Biochemist: The target is SixA, a phosphohistidine phosphatase from Alteromonadaceae. The site sets arginines and histidines close to acidic and greasy side chains, so how does a helical minibinder satisfy them all?

The target sequence: MKIFVMRHGEAQLLAANDMQRALTSFGQQQAKDSAQWLQTHYLDNSTIDLAFVSPYLRTKQTFAELATTLTTTEVEYTQDIIPSGIVSLAHDYLDTRLSVAPDTQNILFVSHMPFVSYFVDALCGTCRSPLFATGSIAVIEYDIKSSSGVLETHFQG

The starting binder: SRERRERQIRSTANTLVDEHAAERAIMAALASSGMSDESRFLAREALKQTRQNIRIAEQALRELLQ

Structure prediction before any mutation:
Amino acid sequence: MKIFVMRHGEAQLLAANDMQRALTSFGQQQAKDSAQWLQTHYLDNSTIDLAFVSPYLRTKQTFAELATTLTTTEVEYTQDIIPSGIVSLAHDYLDTRLSVAPDTQNILFVSHMPFVSYFVDALCGTCRSPLFATGSIAVIEYDIKSSSGVLETHFQG
Amino acid sequence: SRERRERQIRSTANTLVDEHAAERAIMAALASSGMSDESRFLAREALKQTRQNIRIAEQALRELLQ
Repeated sequence: MKIFVMRHGEAQLLAANDMQRALTSFGQQQAKDSAQWLQTHYLDNSTIDLAFVSPYLRTKQTFAELATTLTTTEVEYTQDIIPSGIVSLAHDYLDTRLSVAPDTQNILFVSHMPFVSYFVDALCGTCRSPLFATGSIAVIEYDIKSSSGVLETHFQG
Repeated sequence: SRERRERQIRSTANTLVDEHAAERAIMAALASSGMSDESRFLAREALKQTRQNIRIAEQALRELLQ
């Protein structure tokens, strides 16, 4: 099964508060480009079976751009993957969701730095803490039996 | 290329804003009552990581702007 870990597109630096920082026009285009990349290289005629999206405006907008190109079966907006999220708790929750849905093949996370960097490490059992550009996607081949995966590629948007 | 460098500057600026917001949220959680010892330990580890990311991103931005 594949896990796609995506950082939101470029966002405005200023807003009334951090949760309300919206994507720039460039950030919207980054999300569209990343959706096309996923469709071409990994999804073709397949769907995202399960998407986890941080409830921040910029992550919701990033997912909305993806949804114009990609079909998604189930979406959960969750506090577990906000910027201050705890990666071990999110990893445990993922495995719980997969234990009751063993046919799940394609999983998407739309989140933020620093979370996405540490989440890739948690999923892969590494300490590399890869940096994510805005709109970038890490692709992980994941094994539910070992609760771990291998980082296959990191598309920089 | 110049375009790649400019994108890296904007992405790093976005990272700094995200990391500072994460730091504030973690500190607010640690100041609240009722947090379990396990949650408090995990939050303190996340705080150290966020602060390290701020230092790394600040240095990266300084190098990109030279």

Structural biologist: We can compare substitutions, making each new design from the running best, which at first is the starting binder. All the structures and binding outcomes here are computed estimates, and none has been measured.

Biochemist: What happens with A to L at position 13 and E to N at position 19?

Structural biologist: That design is expected to be a weaker binder. In the starting binder's first helix, A13 rests against target L13 and E19 against target P114. The variant has no reliable pose, so added bulk at one position can't be separated from lost length and charge at the other.

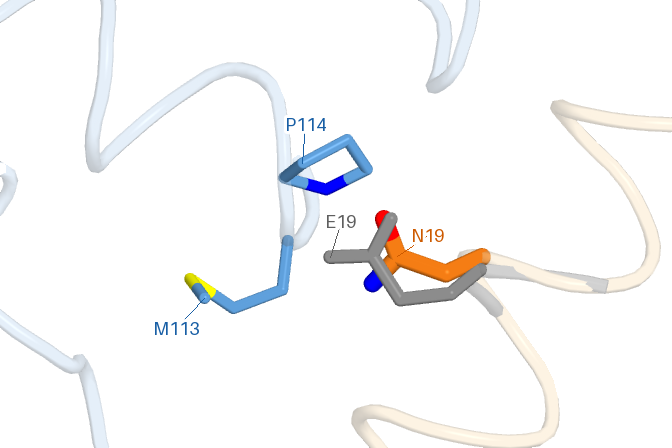
E to N at position 19, overlaid on the earlier pose near target M113 and P114, with the old side chain gray, the new one orange and target residues blue. Only one of the repeated predictions is pictured each time, with dashes for its possible hydrogen bonds; a bond that most other predictions lack is treated as absent in the text.

Biochemist: And N to E at position 14?

Structural biologist: It is predicted to be very damaging. Binder N14 hydrogen-bonds to the backbone of target A11 and touches target T134. The variant can't be placed with confidence, but glutamate is longer and lacks the amide's hydrogen-bond donor, so it plausibly fits that backbone poorly.

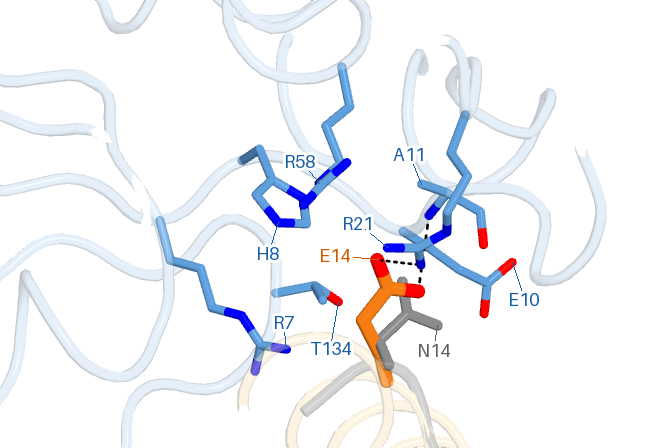
N to E at position 14, with target E10, A11, R21 and T134.

Biochemist: What about A to F at position 22?

Structural biologist: The substitution is predicted to be harmful. Binder A22 nestles against target P83 and P114. Prolines can welcome aromatic rings, but there may be too little room here. The new arrangement is uncertain.

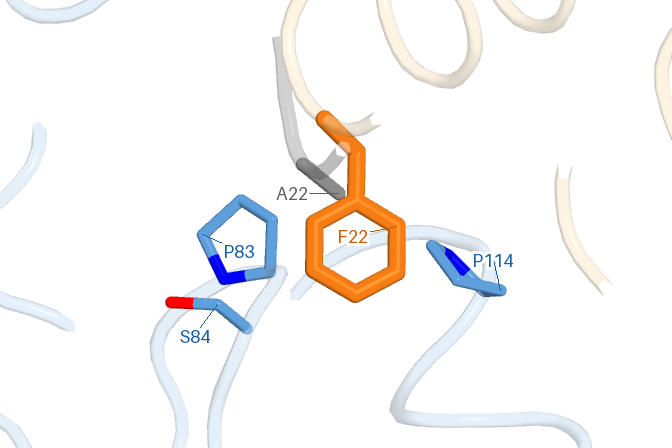
A to F at position 22, beside target P83, S84 and P114.

Biochemist: Take N to M at position 14 with A to R at position 21.

Structural biologist: This is expected to be a weaker binder, with no dependable pose. Methionine, like glutamate, can't reproduce binder N14's amide bond to the target backbone. Binder A21 lies against target D18, where arginine offers complementary charge but much more bulk. Either substitution could be responsible.

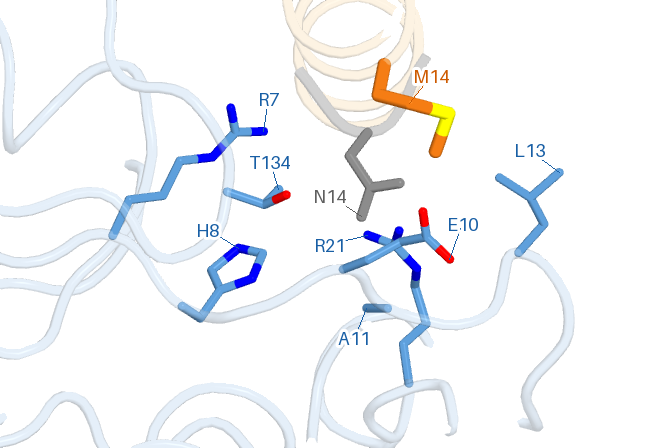
N to M at position 14, among target E10, A11, R21 and T134.

Biochemist: How about R to S at position 7 and A to G at position 13?

Structural biologist: Together they are predicted to be damaging. Binder R7 lies on target F26, and A13 on target L13. Both substitutions trim away packing surface, and glycine tends to loosen helices, though without a clear pose these remain guesses.

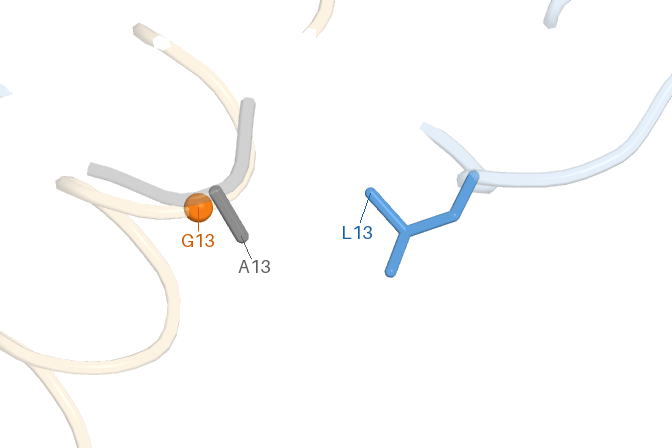
A to G at position 13, next to target L13.

Biochemist: What comes of V to A at position 17 and E to D at position 19?

Structural biologist: A much weaker binder is expected. Binder V17 leans on target R21, and E19 on target P114. Shortening both could pull them away from those partners, but the modelled complex is too uncertain to tell.

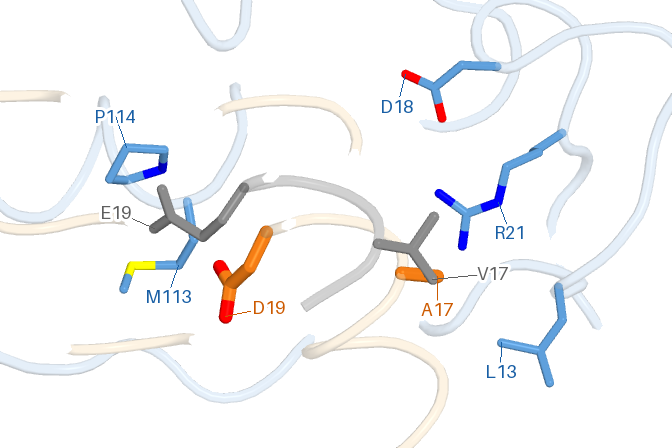
V to A at position 17 and E to D at position 19, with target R21, M113 and P114.

Biochemist: Suppose we take T to W at position 15 and A to M at position 21.

Structural biologist: The pair is predicted to be harmful. Binder T15 hydrogen-bonds to target R7 through a hydroxyl that tryptophan lacks, while methionine enlarges the residue facing target D18. Crowding is conceivable at either spot, and no trustworthy pose emerges.

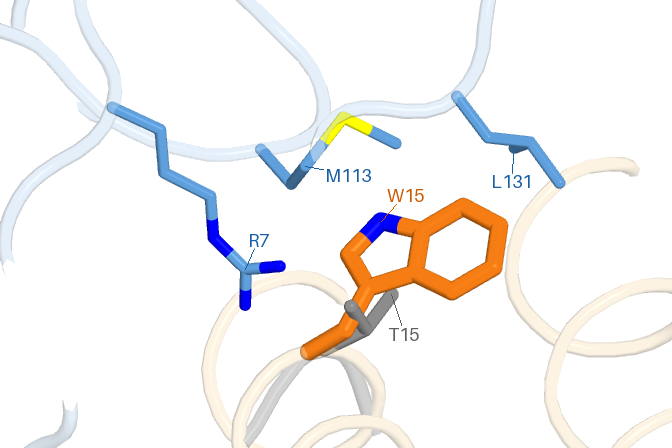
T to W at position 15, overlaid on the earlier pose near target R7, M113 and L131.

Biochemist: And D to N at position 18?

Structural biologist: That is predicted to be severely damaging. Binder D18 forms salt bridges with target R7, R21 and R58 and hydrogen-bonds to target H8, despite the like charge of target D18 nearby. The variant's placement is unresolved, but asparagine keeps nearly the same shape, so I infer that the negative charge matters.

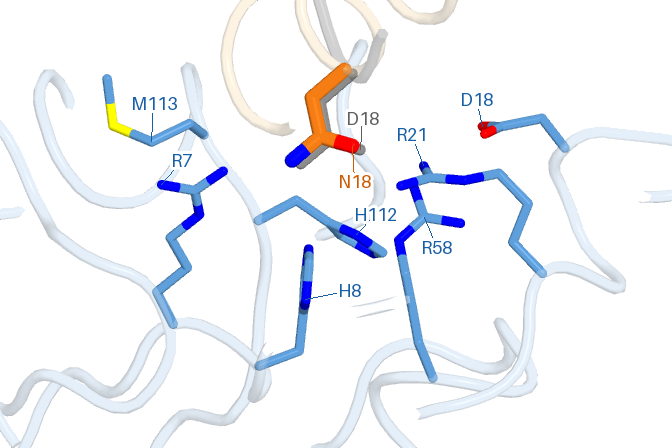
D to N at position 18, overlaid on the earlier pose among target R7, H8, R21 and R58.

Biochemist: What about R to D at position 7 with R to K at position 10?

Structural biologist: It is expected to be a far weaker binder. Binder R7 covers target F26, and binder R10 makes a salt bridge with target E10. Aspartate is a poor partner for an aromatic face, and lysine keeps the charge but changes the hydrogen-bonding geometry. No convincing pose shows which matters more.

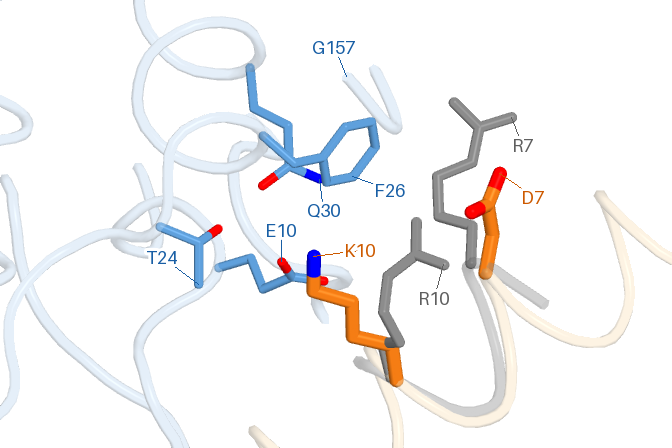
R to D at position 7 and R to K at position 10, overlaid on the earlier pose by target E10 and F26.

Biochemist: Consider D to R at position 18 and E to D at position 19.

Structural biologist: This combination is predicted to be very harmful, and its pose is unreliable. A positive side chain replaces the binder carboxylate among the target's arginines, which should be repulsive. Shortening binder E19 beside target P114 may contribute too.

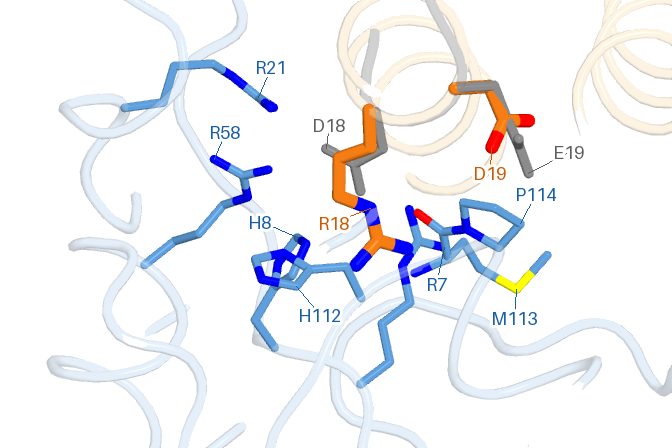
D to R at position 18 and E to D at position 19, overlaid on the earlier pose with target R7, R21, R58 and P114.

Biochemist: How do R to S at position 10 and A to T at position 21 fare?

Structural biologist: They are predicted to be highly damaging. Serine can't replace binder R10's salt bridge to target E10, and threonine puts a branched, less helix-friendly residue against target D18. The binder's position is in doubt, and neither substitution is isolated.

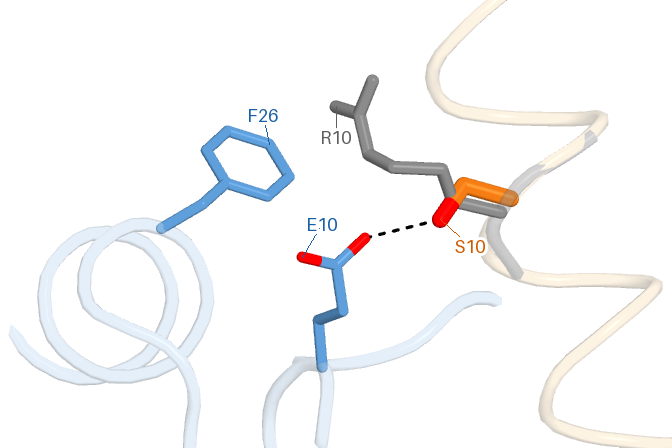
R to S at position 10, near target E10 and F26.

Biochemist: And D to Y at position 18 with L to M at position 42?

Structural biologist: Expect a much weaker binder, without a credible pose. Tyrosine removes the charge facing the target's arginines, as asparagine does, and adds bulk. Binder L42, in the second helix, touches target I86. Methionine there is a modest change, but its share is unknown.

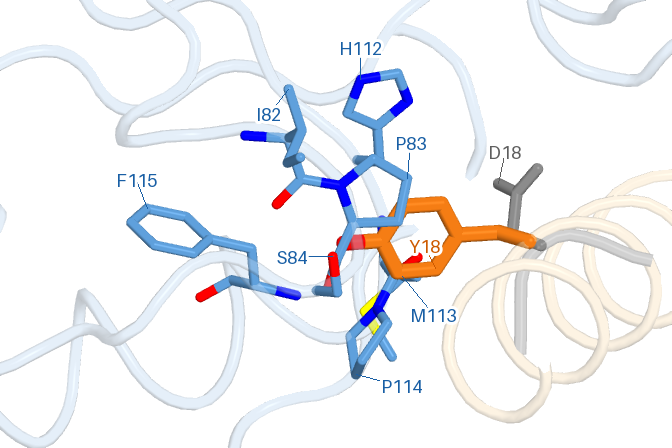
D to Y at position 18, overlaid on the earlier pose near target P83, H112, M113 and P114.

Biochemist: What does E to Q at position 58 do?

Structural biologist: It is predicted to be harmful. Binder E58, in the second helix, has no persistent contact with the target, and the variant can't be positioned reliably. The contacts don't explain this result.

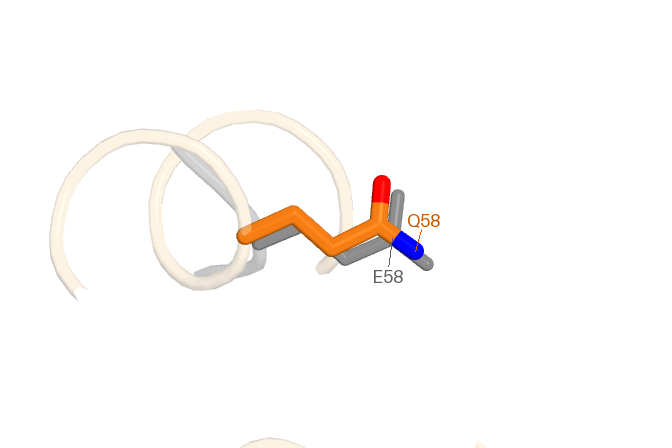
E to Q at position 58, with no target residue close enough to draw.

Biochemist: How about N to M at position 53?

Structural biologist: That is expected to be a much stronger binder, and it becomes the running best. Binder N53, also in the second helix, hydrogen-bonds to target Y118. M53 instead packs against target M113, P114, Y118, S129 and L131. A flexible, nonpolar side chain seems to suit this largely greasy patch better than a short amide. Elsewhere, binder A22 gains contact with target S84, binder T50 meets target P114, and binder Q52 hydrogen-bonds to target Y118.

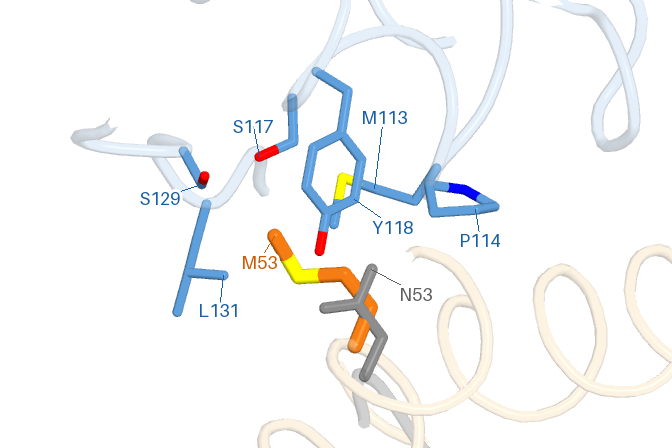
N to M at position 53, among target M113, P114, Y118, S129 and L131.

Biochemist: With M53 carried forward, what about V to A at position 17 alone?

Structural biologist: The result is expected to be a weaker binder than the running best. Binder V17 packs against target R21, whereas alanine only grazes target L13 and R21. Binder A13 also loses its contact with target L13. Valine's extra carbons probably keep this stretch snug.

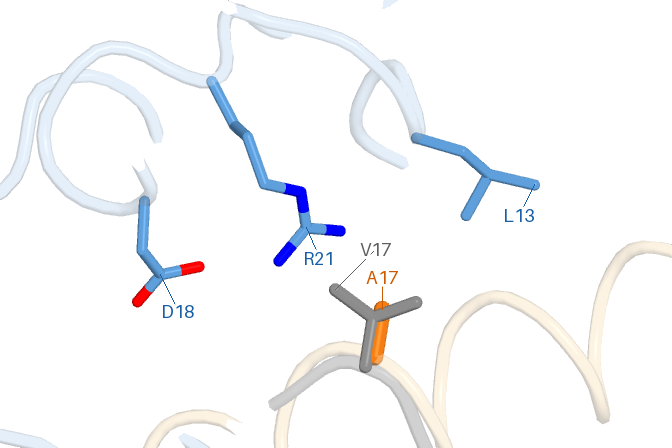
V to A at position 17, beside target L13, D18 and R21.

Biochemist: And E to M at position 19?

Structural biologist: It is predicted to be very damaging. Methionine keeps glutamate's contact with target P114 and adds target M113. However, binder R10 no longer packs against target E10, binder A22 leaves target S84, and binder Q52 loses its bond to target Y118. The local gain may come at the cost of a shifted interface, though the contacts don't show why glutamate is preferred.

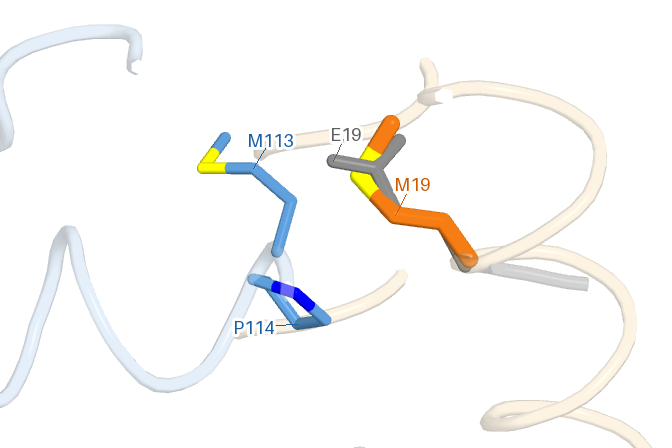
E to M at position 19, against target M113 and P114.

Biochemist: What happens with I to L at position 26 and A to K at position 43?

Structural biologist: The pair is predicted to be advantageous and joins M53 in the running best. Binder residue 26 rests on target S84 before and after, and residue 43 still only brushes target I86, so the contacts leave the gain unexplained. Leucine generally favors helices more than isoleucine does, but neither substitution can be credited separately.

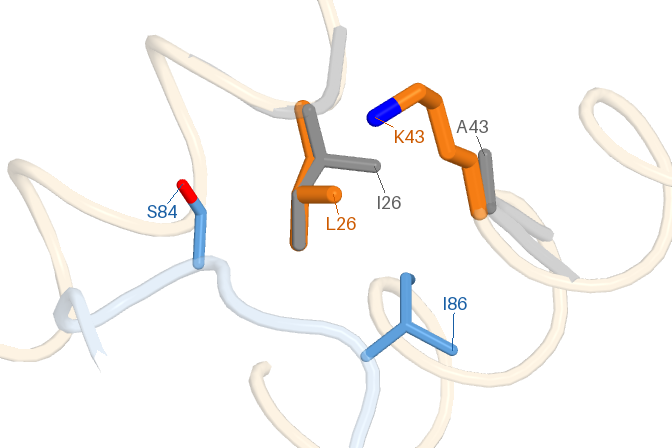
I to L at position 26 and A to K at position 43, with target S84 and I86.

Biochemist: On that design, what about V to A at position 17 with A to M at position 46?

Structural biologist: This is expected to be a weaker binder. Methionine packs against target I86, which binder A46 scarcely reaches, but A17 only skims target L13, D18 and R21. Binder S11 loses its hydrogen bond to the target T134 backbone, and binder T15 its contact with target M113. Since the substitution at 17 is predicted to be harmful alone, M46 may not be at fault.

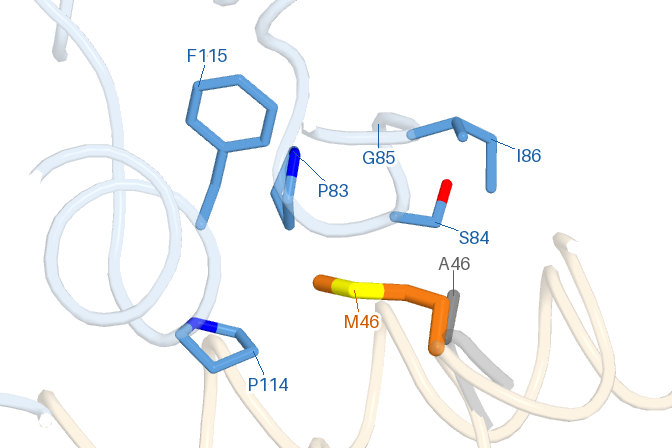
A to M at position 46, near target P83, I86 and P114.

Biochemist: So which design is best overall?

Structural biologist: The one carrying N to M at position 53, I to L at position 26 and A to K at position 43. It is expected to be a far stronger binder than the start, and its interface is modelled with confidence.

Its sequence: SRERRERQIRSTANTLVDEHAAERALMAALASSGMSDESRFLKREALKQTRQMIRIAEQALRELLQ

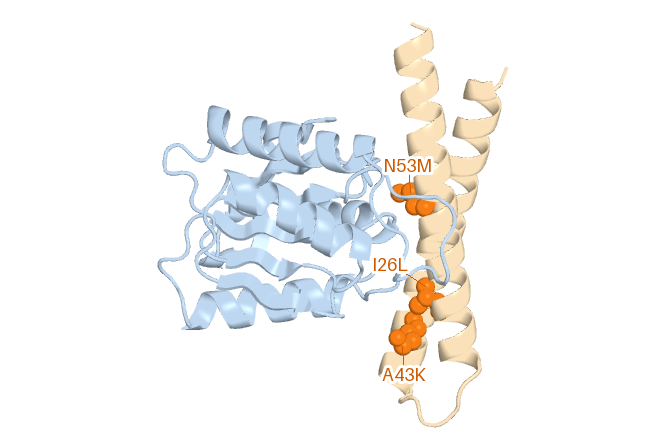
The whole final complex, with the target pale blue, the binder pale orange and side chains that differ from the start as orange spheres.

Biochemist: What does this target want from a binder?

Structural biologist: The predictions favor a charged anchor on the first helix and nonpolar packing from the second. That means aspartate at binder position 18 for target R7, R21 and R58, and methionine at 53 for the patch around target M113, Y118 and L131. Around the anchor, they favor asparagine at 14 for the target backbone, valine at 17, glutamate at 19 and a small residue at 22.

With less certainty, since these positions change only in pairs, they favor arginines at binder positions 7 and 10 for target F26 and E10, threonine at 15, alanines at 13 and 21, and L26 with K43. They disfavor neutralizing or reversing the charge at 18, shrinking 17, putting a large ring at 22, or replacing glutamate with methionine at 19 or glutamine at 58.